The target was a YlbF family regulator from Clostridia.

Target sequence: MNYDALRALEQSLRDSREVLEYKRLKELVEENETTRALIKEHKRLQMLVQMSSMAGQRVPEEEMQRFQQISSLLYAGTDTSRYLVAEMRLQQVMADIYNAINQASGLSLELPGLS

Starting nanobody binder, numbered sequentially along its chain: QVQLQESGGGLVQAGGSLRLSCAASGNTDFINLMGWYRQAPGKEREFVAGIGLISTGYADSVKGRFTISRDNAKNTVYLQMNSLKPEDTAVYYCAAFDFLTLREYWGQGTQVTVSS

Folding the sequences together gives this model.
């Protein structure tokens, strides 16, 4: 296995707009303890929606309402809104990489954070 | 601001195959969850298959017969339906979820009829 291509990919990611923007915004928004807690709960609810959808299950109404309320709070802030968008864009980049690797190897690894 | 257009429905004999398509247009940048649901007359709408960024899921009744796939370049999701049975007869709906706006979008539905 030649790992030169892996080093090139790692460097490309490290220098990418998606990674640089995500890291910058994460540091900015996670300075505030309350904001950090809201982001953590938003991530839990996002994952709940993704996993429920794949299982054909309904998200409980109170959890969906909580997701909507927390999302509204986070999208009302300029930095928190930019952070959530940056995170979603990076998730798409990582999914592209993951899917390409699975196609090349034929191995399917489950990564819960990327549903 | 997302529109879903299904196509590919029709009449087919039991044992046959159909491929449904769902084309998404509009603000699709954060449409990361899409899926197919179906509704037979007098029954509730039920989940058929879903596709996320890296994963797929199926209802038990269609596993091994149906395959969901996505073409991100065309913003299109497909449902390949093989070994069709009369109980697969239903209106099939495409659905999408936008994680930016938290809105759920539905297509108009396409009729699939499987005759004995």
């Amino acid at each position: 296995m030649n790992y030169d291509a892996l080093r090139a990919l790692e460097q490309s990611l490290r220098d990418s707009r998606e990674v640089l923007e995500y890291k910058r915004l994460k540091e900015l928004v996670e300075e505030n303890e309350t904001t950090r807690a809201l982001i953590k709960e938003h991530k839990r609810l996002q994952m709940l929606v993704q996993m429920s959808s794949m299982a054909g299950q309904r998200v409980p109404e109170e959890e969906m309402q909580r997701f909507q309320q927390i999302s509204s709070l986070l999208y009302a802030g300029t930095d928190t809104s930019r952070y959530l968008v940056a995170e979603m864009r990076l998730q798409q980049v990582m999914a592209d990489i993951y899917n390409a690797i699975n196609q090349a190897s034929g191995l399917s690894l489950e990564l819960p954070g990327l549903s | 601001q997302v529109q879903l257009q299904e196509s590919g429905g029709g009449l087919v004999q039991a044992g046959g195959s159909l491929r449904l398509s769902c084309a998404a247009s509009g603000n699709t940048d954060f449409i990361n969850l899409m899926g197919w649901y179906r509704q037979a007359p007098g029954k509730e709408r039920e989940f058929v298959a879903g596709i996320g960024l890296i994963s797929t899921g199926y209802a038990d009744s269609v596993k091994g017969r149906f395959t969901i796939s996505r073409d991100n370049a065309k913003n299109t999701v497909y449902l390949q339906m093989n070994s069709l049975k009369p109980e697969d007869t239903a209106v099939y709906y495409c659905a999408a979820f936008d994680f930016l706006t938290l809105r759920e979008y539905w297509g108009q539905g396409t009729q699939v009829t499987v005759s004995s």

Every structure and outcome described here was predicted by computation, not measured.

## Round 1: Phe99 to Leu

The first mutation was Phe99 to Leu in the binder's CDR3, and predicted binding weakened greatly relative to the starting design. The phenyl ring had rested against target residues Gln46, Val49, Gln50 and Phe67, whereas leucine reached only the first two. Although binder Leu100 picked up target Leu84, the smaller side chain probably left too much of this patch uncovered.

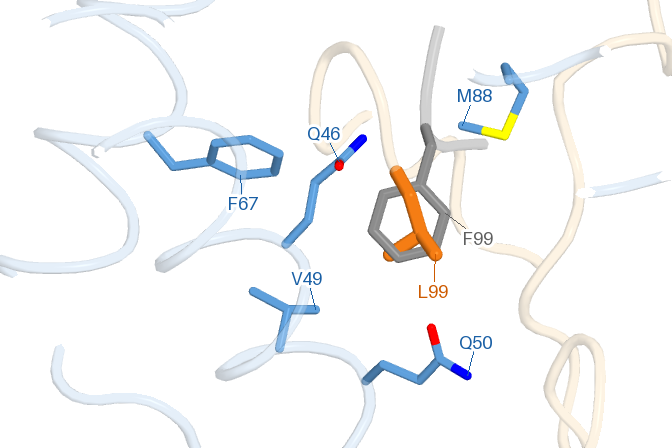
Phe99 to Leu, with the old side chain gray, the new one orange, and target Gln46, Val49, Gln50 and Phe67 blue. Each close-up shows one of several predicted models, with close polar atoms joined by dashes; the text follows the consensus of the predictions, so the two can differ.

## Round 2: Leu102 to Pro

Leu102 to Pro, applied to CDR3, yielded a tighter predicted binder. Proline kept leucine's contacts with target Phe67, Gln68 and Ser71, while binder Leu53 gained target Gln92 and binder Phe97 gained target Met64. Proline restricts the backbone, so it may have steadied the loop in a shape that suited this helix. The variant became the running best.

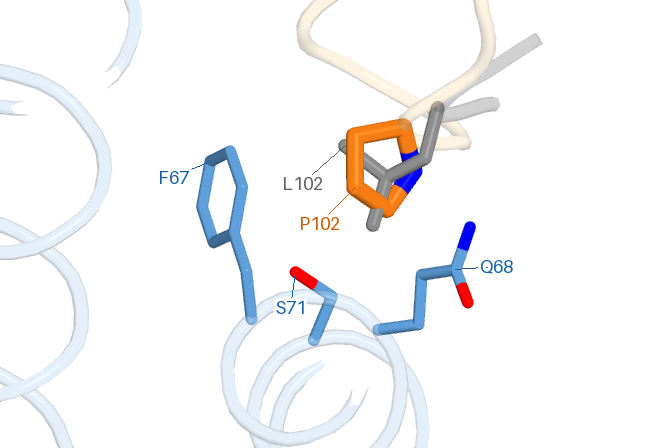
Leu102 to Pro beside target Phe67, Gln68 and Ser71.

## Round 3: Leu53 to Ile

With Leu53 to Ile in CDR2, the modelled binder gripped the target far worse. Isoleucine still touched target Gln91 and Ala95, but lost Gln92 and the backbone hydrogen bonds to Asn99 and Ser115. The binder shifted, and its Asp29 and Asn32 lost their hydrogen bonds to target Gln92. Branching closer to the backbone apparently fitted poorly here.

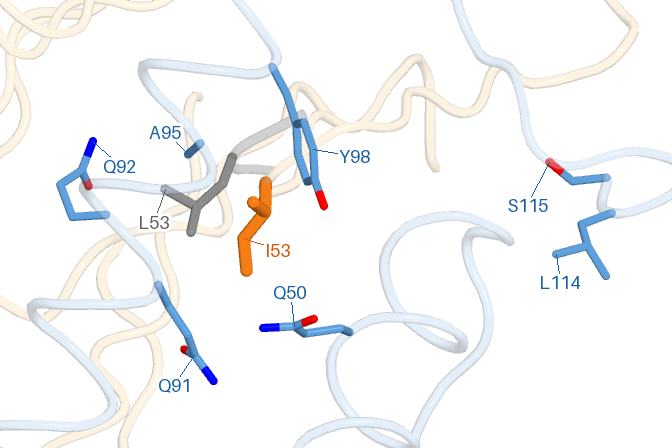
Leu53 to Ile among target Gln91, Gln92, Ala95 and Ser115.

## Round 4: Gly57 to Lys

Gly57 to Lys in CDR2 appeared to have little effect on predicted binding. Glycine had only grazed target Met54. Lysine lay against both Met54 and Ala55, and binder Pro102 gained a backbone hydrogen bond to target Gln68. The added contacts brought no evident benefit, and glycine stayed.

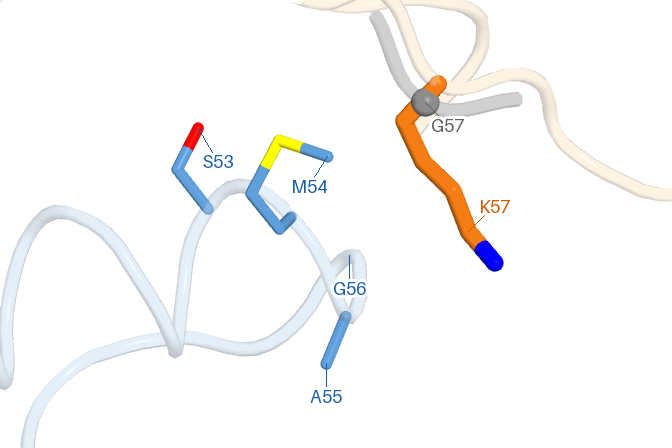
Gly57 to Lys near target Met54 and Ala55.

## Round 5: Ile54 to Thr

Computed affinity after Ile54 to Thr stood about level with that of the running best. In this CDR2 position, threonine preserved the contacts with target Ala95, Tyr98 and Leu114, but gave up both the packing and the backbone hydrogen bond with Ser115. That link seemed dispensable, though the mutation was not carried forward.

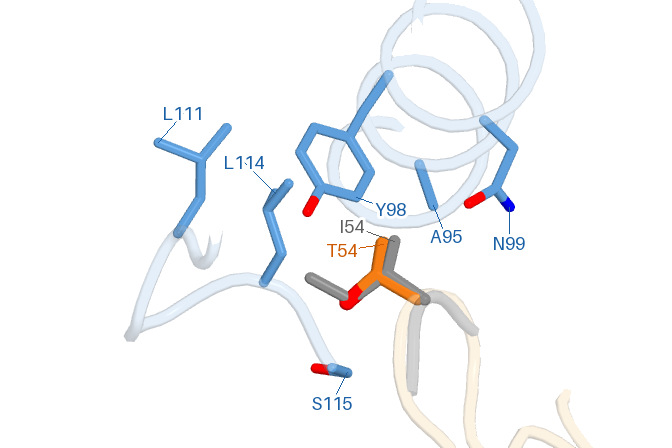
Ile54 to Thr with target Ala95, Tyr98, Leu114 and Ser115.

## Round 6: Phe30 to Asp

With Phe30 to Asp engineered into CDR1, the binder was predicted to be a far looser partner. Phenylalanine had lain across target Val85, Met88, Arg89 and Gln92, while the variant could not be placed reliably on the target. A short, charged side chain was probably a poor substitute for a ring covering valine and methionine.

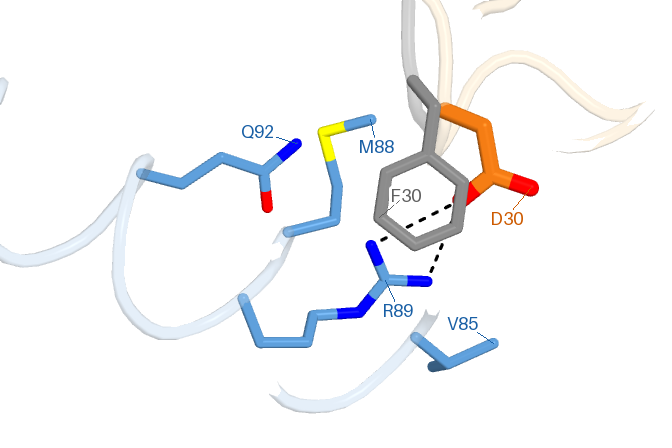
Phe30 to Asp, shown with target Val85, Met88, Arg89 and Gln92.

## Round 7: Leu33 to Arg

For Leu33 to Arg in CDR1, the prediction was much weaker binding than the running best. Leucine had nestled against target Val49, Gln50 and Ser53, and with arginine no trustworthy bound arrangement emerged. The site may have lacked room for the longer side chain, or a partner for its charge.

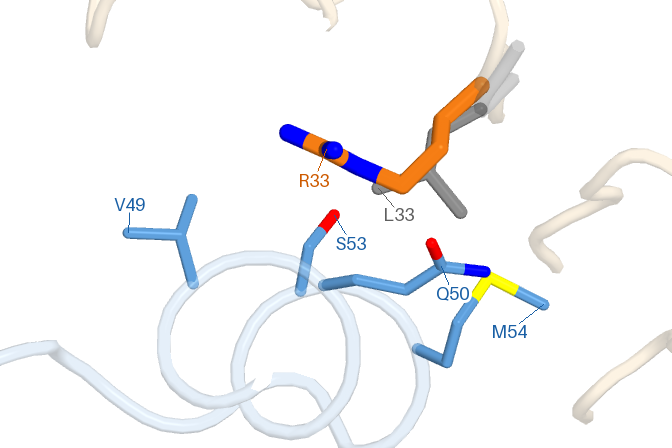
Leu33 to Arg, shown with target Val49, Gln50, Ser53 and Met54.

## Round 8: Gly57 to Val

Gly57 to Val yielded a far looser binder in the prediction. Where glycine had brushed target Met54, valine met Arg44, Met47 and Leu48 in a shifted complex. Binder Leu53 lost target Gln92, and binder Phe99 lost target Phe67. Since lysine had been tolerated, the likely difficulty was valine's branching next to the backbone more than its size.

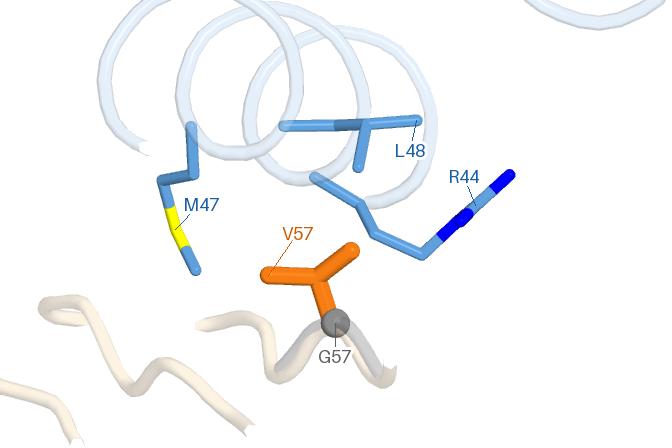
Gly57 to Val near target Arg44, Met47 and Leu48, with the old binder laid onto the new pose.

## Round 9: Phe30 to Tyr

With Phe30 to Tyr, the binder was expected to grip the target worse. Tyrosine held on to target Val85 and Met88 but no longer touched Arg89 or Gln92. It differs from phenylalanine by a single hydroxyl, which may have been awkward to accommodate against this helix.

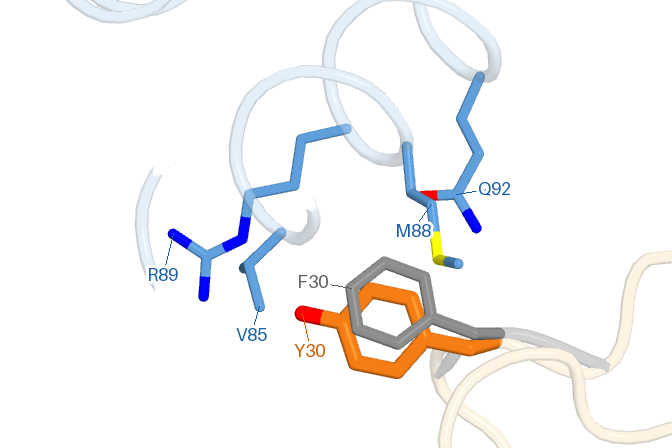
Phe30 to Tyr beside target Val85, Met88, Arg89 and Gln92.

## Round 10: Leu53 to Lys

Leu53 to Lys appeared to impair modelled binding. Lysine retained the backbone hydrogen bonds to target Asn99 and Ser115, lost contact with Gln91 and formed a hydrogen bond to Gln92. Meanwhile, binder Asp29 and Asn32 lost their own bonds to that glutamine, and binder Phe30 lost target Arg89. The new hydrogen bond seemed to come at the expense of existing ones.

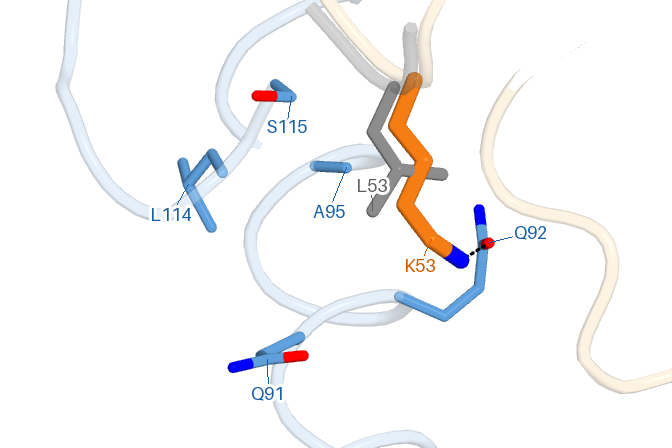
Leu53 to Lys among target Gln91, Gln92, Ala95 and Ser115.

## Round 11: Asp29 to Phe

Predicted affinity after Asp29 to Phe in CDR1 stood above that of the running best. Aspartate had offered only a backbone hydrogen bond to target Gln92. Phenylalanine kept it and added packing against Val85, Met88 and Arg89, plausibly burying more nonpolar surface. Binder Phe30 exchanged target Arg89 for Tyr75, and binder Phe99 lost target Gln50. The mutation joined Pro102 in the running best.

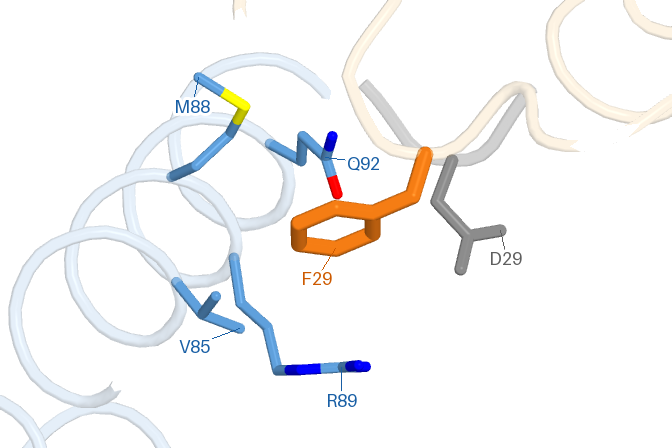
Asp29 to Phe with target Val85, Met88, Arg89 and Gln92.

## Round 12: Phe99 to Gln

Once Phe99 to Gln was introduced, the target had a much looser predicted partner. In the running best, the ring bridged target Gln46, Val49, Phe67 and Met88. Glutamine formed a hydrogen bond to Gln46 and still touched Met88, but this apparently could not replace hydrophobic packing on Val49 and Phe67.

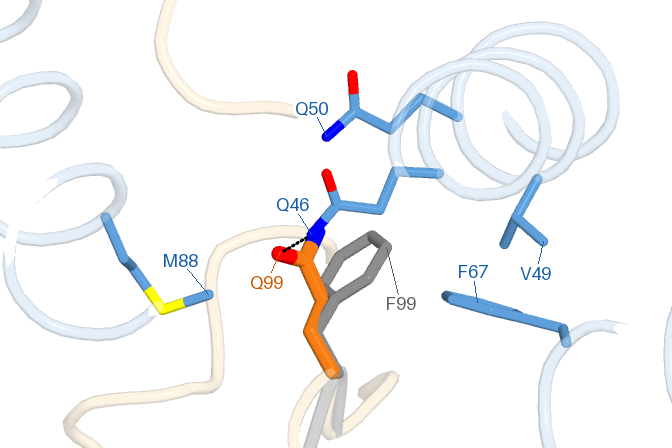
Phe99 to Gln among target Gln46, Val49, Phe67 and Met88.

## Round 13: Leu33 to Pro

The next mutation was Leu33 to Pro, and computed binding weakened relative to the running best. Leucine had touched target Val49 and Gln50, whereas proline touched Gln50 and Ser53. Binder Phe30 and Ile31 gained backbone hydrogen bonds to the target, but binder Phe29 lost target Val85, Arg89 and its bond to Gln92. Proline may have reshaped CDR1 at the cost of useful packing.

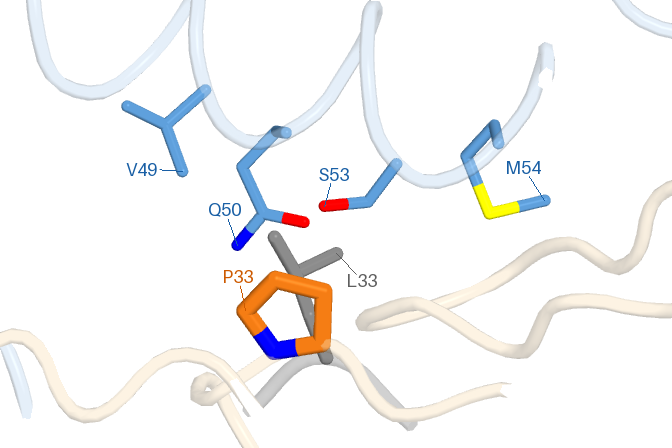
Leu33 to Pro beside target Val49, Gln50 and Ser53.

## Round 14: Leu100 to Ser

Leu100 to Ser, applied to CDR3, yielded a binder predicted to be roughly equivalent to the running best. Both side chains touched target Tyr75, while neighbouring binder Phe99 traded target Met88 for Gln50. A large hydrophobic residue seemed unnecessary here, but serine offered no advantage and leucine was kept.

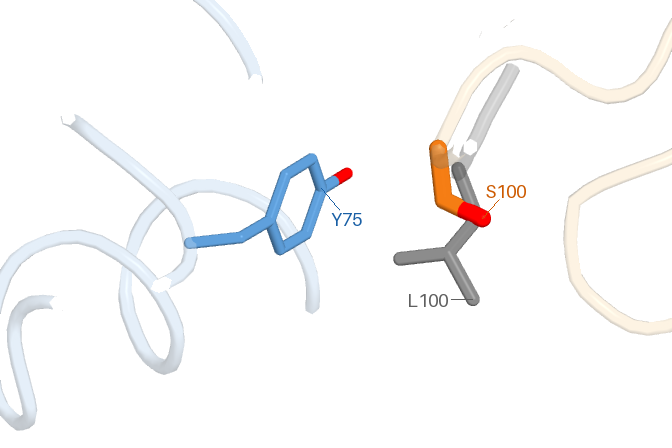
Leu100 to Ser next to target Tyr75.

## Round 15: Leu53 to Phe

With Leu53 to Phe, the binder's modelled grip was far worse. The ring kept leucine's contacts with target Gln91 and Ala95 and added Met88, Gln92 and Ser115, while the backbone bond to Asn99 survived. Binder Phe47 and Ser55 also gained contacts. These changes did not explain the result, and showed that touching more of the target need not mean a better fit.

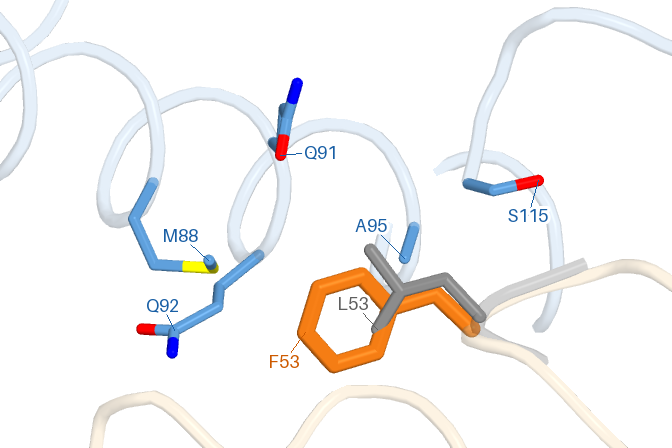
Leu53 to Phe among target Met88, Gln91, Gln92, Ala95 and Ser115.

## Round 16: Thr101 to Gly

Thr101 to Gly in CDR3 appeared to impair predicted binding severely. Threonine had made only glancing contact with target Gln68, yet without it the binder had no dependable placement. So slight a contact could hardly account for the loss. Glycine's flexibility may instead have unsettled the loop carrying binder Phe99 and Pro102.

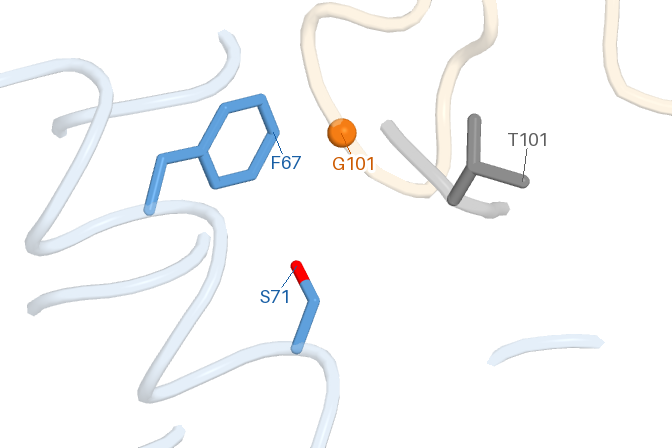
Thr101 to Gly near target Phe67 and Ser71, with the variant laid onto the earlier design's pose.

## Round 17: Phe30 to Asn

Expected affinity after Phe30 to Asn fell far below that of the running best. Of the ring's target partners, Tyr75, Val85 and Met88, asparagine kept only Met88. Among other changes, binder Phe29 and Phe99 both lost that methionine. Since neutral asparagine fared badly, as aspartate had, the missing ring was a likelier cause than charge alone.

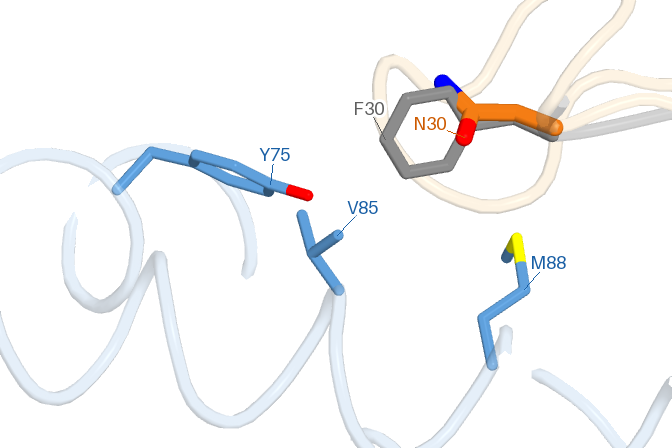
Phe30 to Asn with target Tyr75, Val85 and Met88.

## Round 18: Pro102 to Lys

Engineering Pro102 to Lys into the binder made it a far looser partner in the prediction. Proline had sat against target Phe67 and Gln68, while the lysine variant's position on the target was uncertain. Leucine had also been accommodated here, suggesting that this site preferred a nonpolar side chain to a long, charged one.

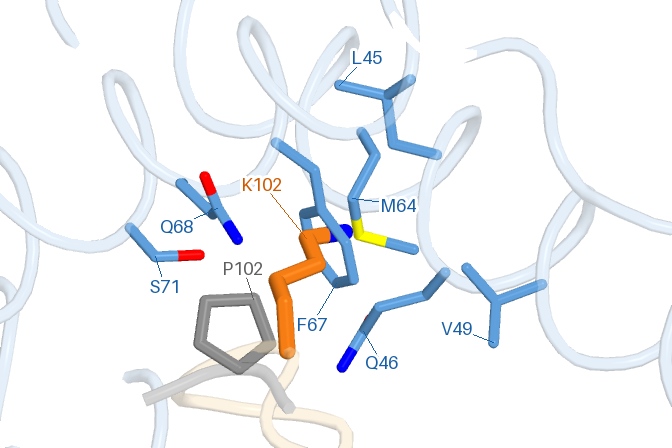
Pro102 to Lys near target Phe67, Gln68 and Ser71, with the variant laid onto the earlier design's pose.

## Round 19: Glu104 to Tyr

For Glu104 to Tyr in CDR3, predicted binding improved relative to the running best. Glutamate had made no consistent contact, whereas tyrosine formed a hydrogen bond to target Ser53, although binder Phe99 lost target Val49. The rigid ring probably carried its hydroxyl to a partner that glutamate had not engaged. The mutation was kept.

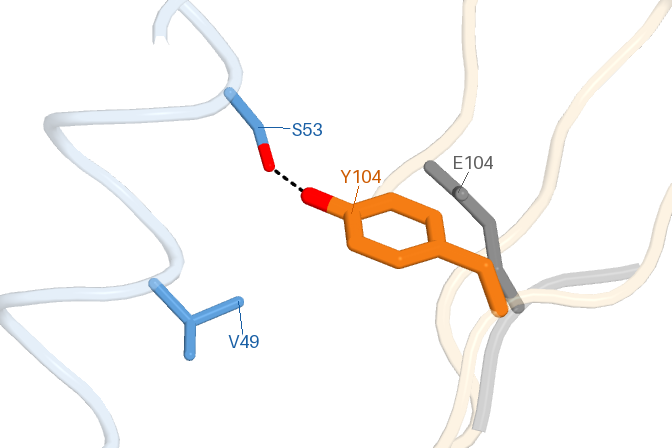
Glu104 to Tyr beside target Val49 and Ser53.

## What the target favored

The best design overall combined Leu102 to Pro, Asp29 to Phe and Glu104 to Tyr. It was predicted to bind far better than the starting nanobody, with a confidently modelled interface.

Final sequence: QVQLQESGGGLVQAGGSLRLSCAASGNTFFINLMGWYRQAPGKEREFVAGIGLISTGYADSVKGRFTISRDNAKNTVYLQMNSLKPEDTAVYYCAAFDFLTPRYYWGQGTQVTVSS

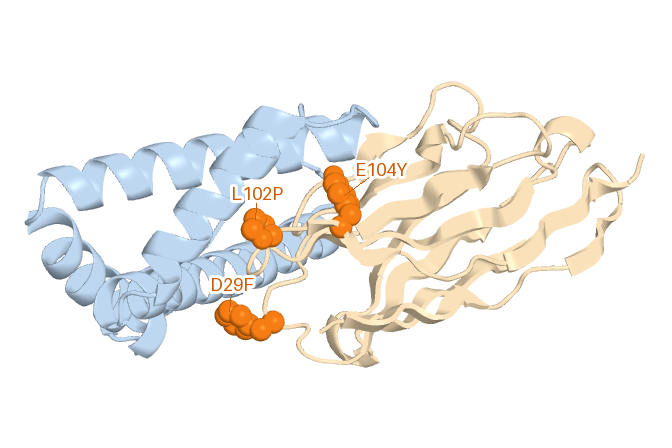
The whole final complex, with the target pale blue, the binder pale orange, and binder Phe29, Pro102 and Tyr104 as orange spheres.

The predictions favored aromatic cover for the target's helices. Binder Phe29 and Phe30 shared the patch around target Val85 and Met88, while binder Phe99 spanned target Gln46, Gln50, Phe67 and Met88. Smaller or more polar replacements at binder positions 30 and 99 all fared worse, even tyrosine at 30.

Around those rings, the predictions favored nonpolar side chains of the appropriate shape: leucine at binder position 33 against target Val49 and Gln50, leucine at 53 against target Gln91 and Ala95, and proline at 102 against target Phe67 and Gln68. Hydrogen bonds completed the interface, from CDR1 to target Gln92, from the CDR2 backbone to target Asn99 and Ser115, and from binder Tyr104 to target Ser53.

The binder tolerated threonine at 54, lysine at 57 and serine at 100 without predicted gain. The predictions argued against the charged residues tried at 30, 33, 53 and 102, branching next to the backbone at 53 and 57, a phenyl ring at 53, and mutations likely to disturb a binding loop, such as proline at 33 or glycine at 101.